The target is a gamma-glutamylcyclotransferase family protein from Comamonadaceae: MPEATVRHVFVYGTLRKGERNDIHRLSPAPRFVGTGKVKGLLHLVSWYPGLVLGGEGEVFGEVYEITPELELRLDEIEEVHPEPTNEYFKREITVHVDGRAIECLVYEINPERVEGKAFIASGDWIARH

The starting design is a 91-residue minibinder: QRRRTEEDERRIREIREKGRRLIKEFRKEIKRLAKRVRTEEDKRILRDLEELYRELKEAVSAVHTNAESAYQEVNYYVQKIEKTIEYLREQ

Backbone model:
Amino acid sequence: MPEATVRHVFVYGTLRKGERNDIHRLSPAPRFVGTGKVKGLLHLVSWYPGLVLGGEGEVFGEVYEITPELELRLDEIEEVHPEPTNEYFKREITVHVDGRAIECLVYEINPERVEGKAFIASGDWIARH
Amino acid sequence: QRRRTEEDERRIREIREKGRRLIKEFRKEIKRLAKRVRTEEDKRILRDLEELYRELKEAVSAVHTNAESAYQEVNYYVQKIEKTIEYLREQ
Repeated sequence: MPEATVRHVFVYGTLRKGERNDIHRLSPAPRFVGTGKVKGLLHLVSWYPGLVLGGEGEVFGEVYEITPELELRLDEIEEVHPEPTNEYFKREITVHVDGRAIECLVYEINPERVEGKAFIASGDWIARH
Repeated sequence: QRRRTEEDERRIREIREKGRRLIKEFRKEIKRLAKRVRTEEDKRILRDLEELYRELKEAVSAVHTNAESAYQEVNYYVQKIEKTIEYLREQ
């Protein structure tokens, strides 16, 4: 098993377990690692959220171990490859899960695309109401 | 020099024609969705879709000499509209 090629992703929106685009429905299947939070602001874009990293807010999410094939699929879903729309940017951040620091991919929304959009005050897409 | 300007005009016409065709298709779909959506959340998302539709119409009508810039802007709104229509259809 080529474990050296696996990556981790932090998902905070429709890819979360039980949500519309639940990452478990993709192939190859991810492996759940745990939950965590990052510093940022969560925006209600429309039927999906967008995370802007930084600041003093906290945003809740789930961490998954993913294969390179699944990473490519996520890049396509988030429109960062092969035809970028510049709505999302692929970033790397550190997420703490059960006291372990894990380097995670994350798809940050372009701040220009969320001007005037409401915030999700809870920082949690699942608890957005 | 003049030849390049004529080629740009042709590309601009093609972008406009494609955009106008998609605008008509999207209008029909938005009208269907407007009759079907029921929840306040889906009605809000329909309003978001209508705003994207207006922005697409503006992008198409503003197309002029820079065909590459026009493709990028029109493509962005088309993809956003398509995904939002798909979402509302599944509701």

The site is mostly loops, including the target's R20, its V45 to Y48 stretch and its E83 to E87 stretch, with E79 and the helical R113 also taking part. The binder meets it with its second and third helices. All the structures and binding effects here are predictions from modelled interfaces, and none is measured. Each design is compared with its parent, the best design up to that point.

We begin with Y71F, which removes a hydroxyl from a helix 3 residue that has no steady contact with the target. The predicted effect on binding is neutral, and the starting design remains the parent. F71 makes no steady contact either, which probably explains the indifference. A salt bridge appears between binder E73 and target R113, without a clear benefit.

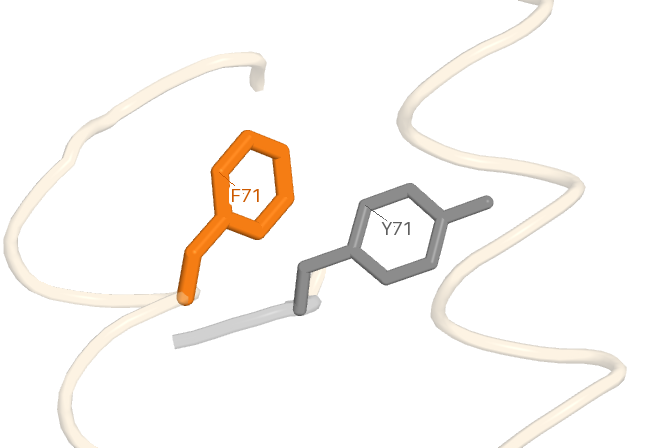
Y71F, with no target residue near enough to draw; close-ups show the old side chain in gray, the new one in orange and target residues in blue. Here and below, any dashes link polar atoms that lie close in one sampled model; only those that persist from model to model count as bonds in the text.

Y71F+E90D repeats that change and shortens binder E90, a helix 3 residue that forms a salt bridge with target R20. Engagement with the target likely intensifies, and this design becomes the parent. D90 keeps the salt bridge and also nestles against R20, while the E73 bridge appears again. Since Y71F alone made little difference, E90D is the likely contributor: the shorter acid may hold the arginine more snugly.

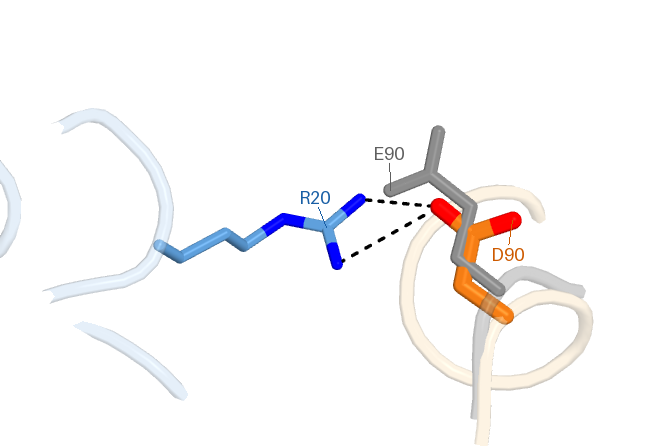
E90D beside target R20.

Q72L+Q79E alters two helix 3 glutamines. Binder Q72 grazes target N86, and Q79 grazes target E79 and T85. Predicted binding is much weaker than the parent's, so both changes are dropped. The variant has no reliable pose from which to read contacts. Placing an acid beside target E79 could cause repulsion, but the leucine may also be responsible.

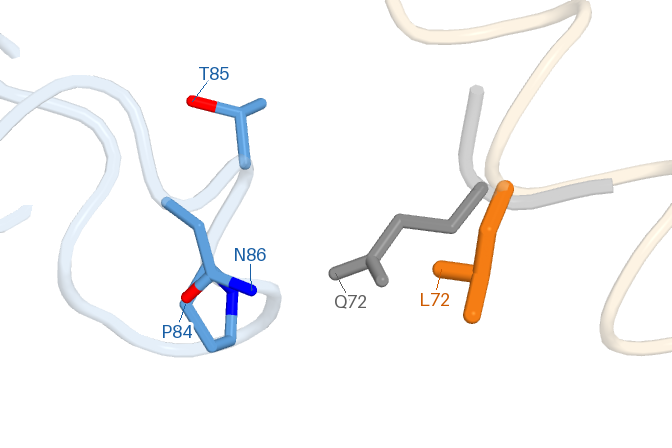
Q72L overlaid on the parent's pose, near target P84, T85 and N86.

R44K swaps one positive side chain for another on helix 2, where the arginine only brushes target L44 and S46. The computed call is essentially unchanged binding, and the parent stays. K44 has no steady contact, suggesting that the arginine's light touch is worth little.

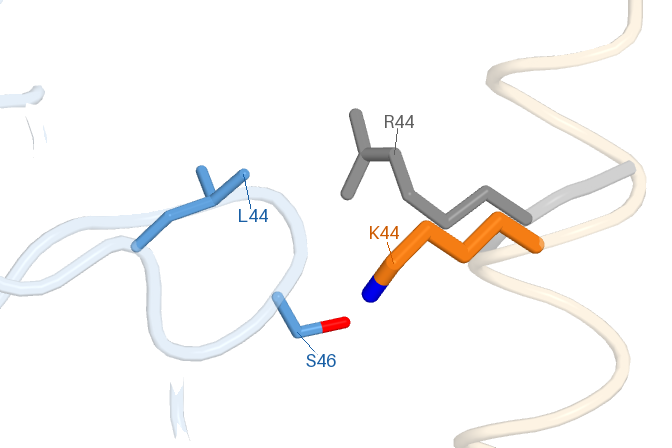
R44K near target L44 and S46.

I45F+D90L enlarges binder I45, which rests on target W47 from helix 2, and replaces the acid paired with target R20. Computationally, this design binds far less well than the parent, and it is set aside. The pose shifts. F45 lies against R20 and W47, L90 has no steady contact, and binder D42 takes over the bridge to R20. Binder R44 reaches target H129, but D48 loses its hydrogen bond to target S46, K80 its packing on target E87, and K83 its bridge to target E79. The lost charge, the added bulk or both could drive this rearrangement.

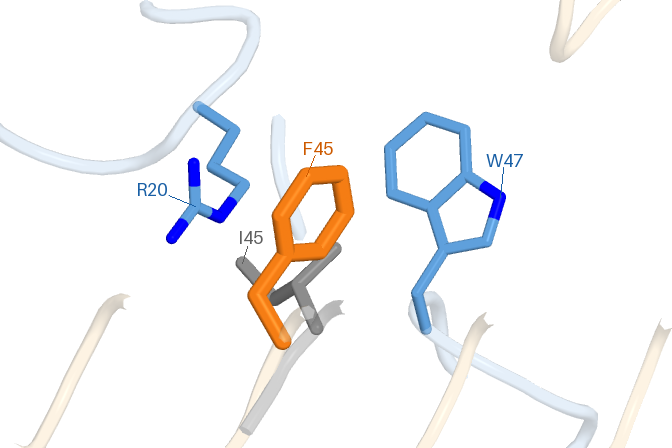
I45F with target R20 and W47, the parent overlaid on the variant's pose.

R44W+Y87F puts a large ring at the lightly engaged position 44 and removes the hydroxyl from binder Y87, which sits against target R20 and W47 on helix 3. The pair is expected to lower affinity and is not kept. W44 finds no steady contact, F87 retains both partners, and binder D48 gains a salt bridge to target K117. These contacts don't explain the decline or show which change causes it.

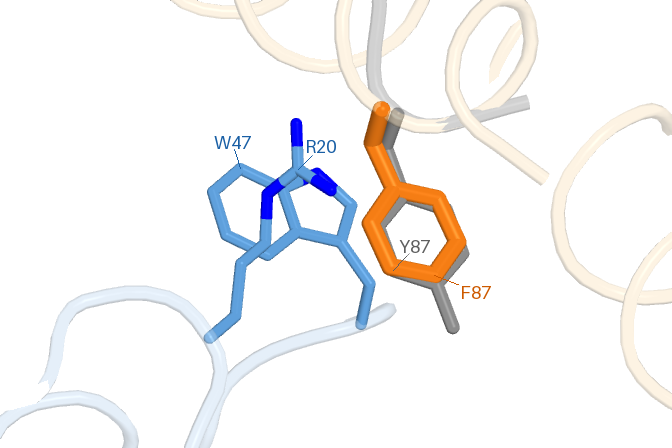
Y87F with target R20 and W47.

N75H+Y76F changes neighbors on helix 3. Binder N75 has no steady contact, while Y76 leans on target E87 and R113. The predicted effect is favorable, making this the new parent. H75 lightly touches target E83 and T85, and F76 adds T85 to the tyrosine's partners. Binder K80 also moves its packing from target E87 to Y48. The two rings may cover the loop around T85 more fully, though neither can be credited separately.

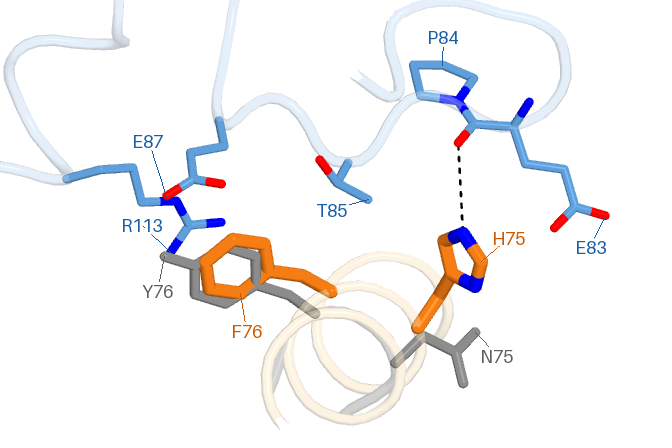
N75H+Y76F with target E83, P84, T85, E87 and R113.

K83Y replaces a helix 3 lysine that forms a salt bridge with target E79 and a hydrogen bond to the backbone of target I77. Engagement likely fades sharply, so the lysine stays. Y83 just skims target W47 and E79. Lysine's flexible, charged tip can serve an acid and a backbone carbonyl together, and a rigid, neutral ring apparently cannot take its place.

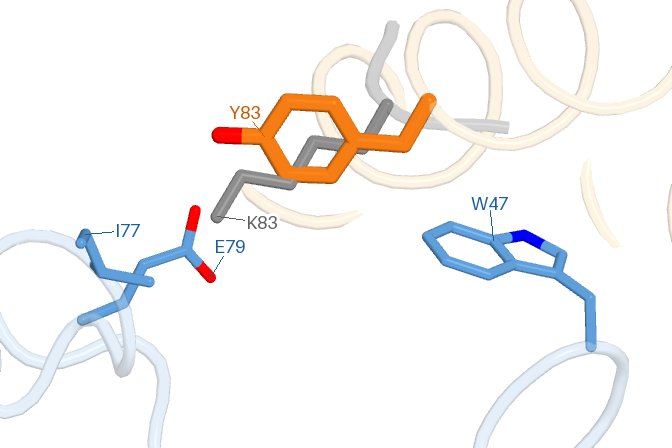
K83Y with target W47, I77 and E79.

K80Y makes the same swap one turn away. Binder K80 lies along target Y48, hydrogen bonds to it and forms a salt bridge with target E87. Modelled binding is far weaker than the parent's, and the change is discarded. No dependable pose emerges. Plausibly, this acidic patch needs the positive charge, or has no room for a ring.

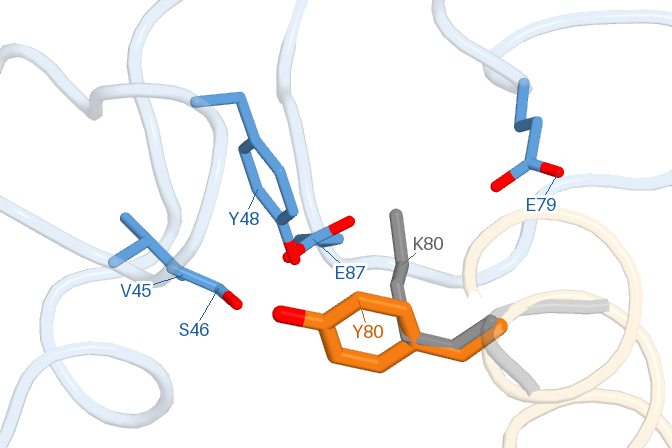
K80Y overlaid on the parent's pose, with target V45, S46, Y48, E79 and E87.

Q79I returns to the helix 3 glutamine that, in the parent, makes only glancing contact with target E79. The prediction is improved binding, and the change is carried forward. I79 fits against target E79 and T85. Next door, binder K80 gains a salt bridge to target E79 and trades its packing on Y48 for E87. Isoleucine probably covers the carbon portions of the glutamate and threonine while leaving the acid's tip free for lysine. That would also fit the poor prediction for the earlier design carrying Q79E.

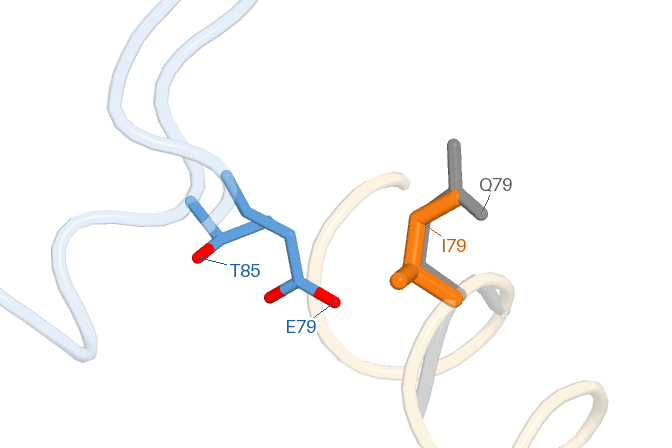
Q79I with target E79 and T85.

I45V trims a methyl group from the helix 2 residue resting on target W47. The computed binding is comparable to the parent's, and I45 is retained. Valine still reaches W47, so a slightly smaller hydrophobic group seems sufficient. Elsewhere, binder D48 gains packing on target S46, and H75 loses its packing on target E83.

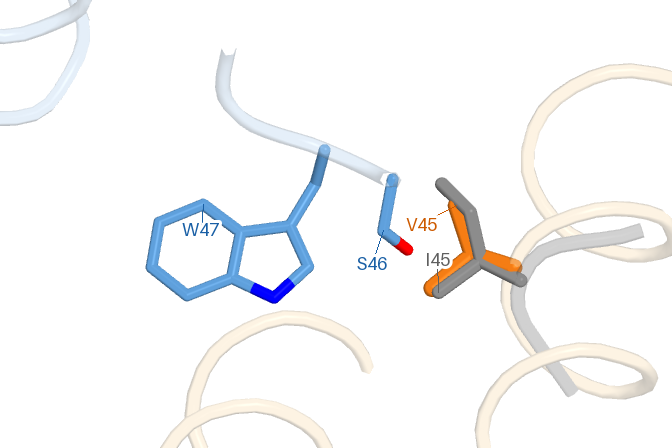
I45V with target S46 and W47.

K57Q+E86Q neutralizes two binder charges: K57 on helix 2, which has no steady contact, and E86 on helix 3, which just reaches target R20. The pair is expected to leave affinity about where it was, and the parent stands. Q57 stays out of contact and Q86 still grazes R20. Being near an arginine does not, it seems, make every acid important.

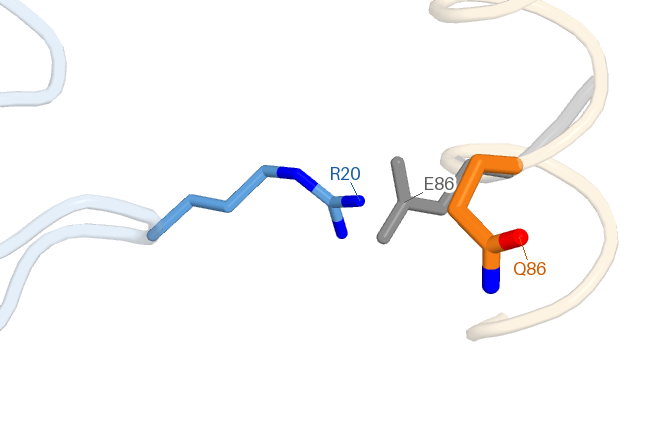
E86Q near target R20.

E41Q removes a negative charge from a helix 2 residue with no lasting target contact. Its predicted effect is neutral, and it is not adopted. Q41 finds no partner either, so the interface probably makes little use of this position.

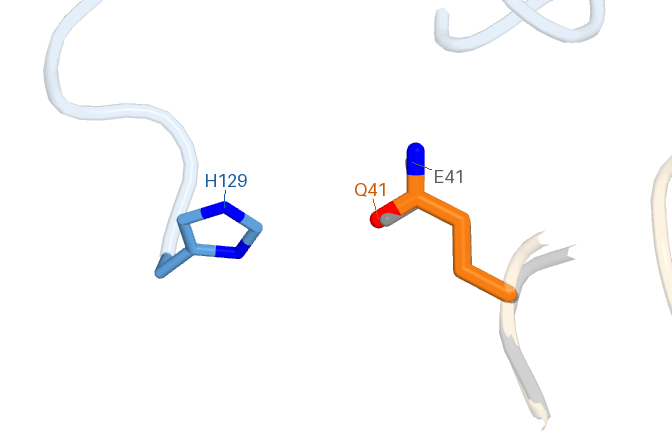
E41Q near target H129.

F76K+Y87H changes two rings on helix 3. Binder F76 covers target T85, E87 and R113, while Y87 lies against target R20 and W47. Engagement likely falls a long way, and both parent residues stay. K76 keeps only a faint contact with T85. Binder H75 loses its hold on target E83, and K80 loses its bridge to target E79 and sits close to the like-charged R113. H87 keeps both partners and hydrogen bonds to R20, as does binder Q91, but that is not enough. The disruption around position 76 looks the likelier cause, although neither change is tested alone.

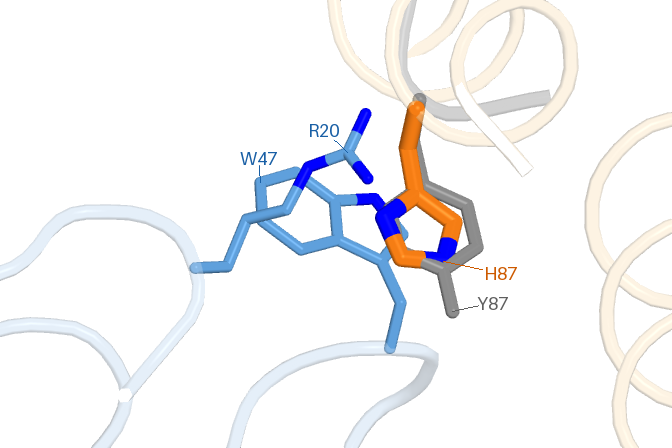
Y87H with target R20 and W47.

T84L replaces a small helix 3 residue that both presses against target W47 and hydrogen bonds to it. Predicted binding is much weaker than the parent's, so the threonine is kept. The variant cannot be placed with confidence. Leucine has no hydroxyl and takes up more room, so it may both lose the bond and crowd the tryptophan.

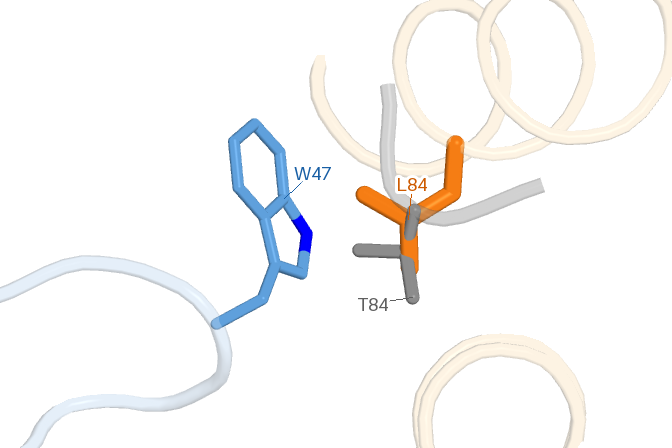
T84L beside target W47.

R89Q removes a positive charge from a helix 3 residue without a steady target partner. The computed call is little change, leaving the parent in place. Q89 likewise makes no steady contact, probably why the swap matters so little. Binder D48 gains some packing on target S46, to no evident advantage.

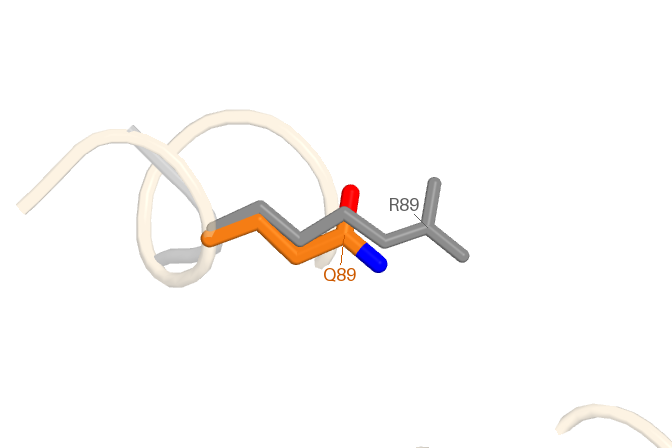
R89Q, with no target residue close enough to draw.

The best design overall is the one produced by Q79I, and it carries Y71F+N75H+Y76F+Q79I+E90D. Its interface is modelled with confidence, and its predicted binding is far better than the starting design's. Its sequence is: QRRRTEEDERRIREIREKGRRLIKEFRKEIKRLAKRVRTEEDKRILRDLEELYRELKEAVSAVHTNAESAFQEVHFYVIKIEKTIEYLRDQ

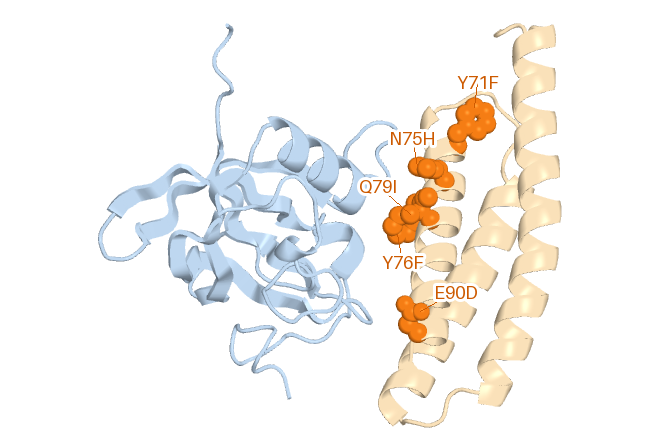
The final complex, with the target in pale blue, the binder in pale orange and side chains that differ from the start as orange spheres.

The predictions favor a binder that does most of its work along helix 3. They favor lysines at 80 and 83 to meet target E79 and E87, with K83 also reaching the backbone of target I77. Around target T85, they favor hydrophobic isoleucine at binder position 79 and the pairing of H75 and F76, with H75 hydrogen bonding to the backbone of target E83. Target W47 is suited by small, hydroxyl-bearing T84, aromatic Y87 and isoleucine or valine at binder position 45. Target R20 is suited by the same Y87 and a short acid at 90. Binder D48 and E73 add polar links to target S46 and R113, though their own value is not isolated.

The clearest things to avoid, by these predictions, are tyrosine in place of either lysine and leucine at 84. An acid at 79, lysine at 76, phenylalanine at 45, leucine at 72 or 90, tryptophan at 44 and replacements for Y87 also deserve caution, though each appears only in a paired change. Mild swaps at binder positions 41, 44, 57, 71, 86 and 89, which touch the target little or not at all, are predicted to make little difference.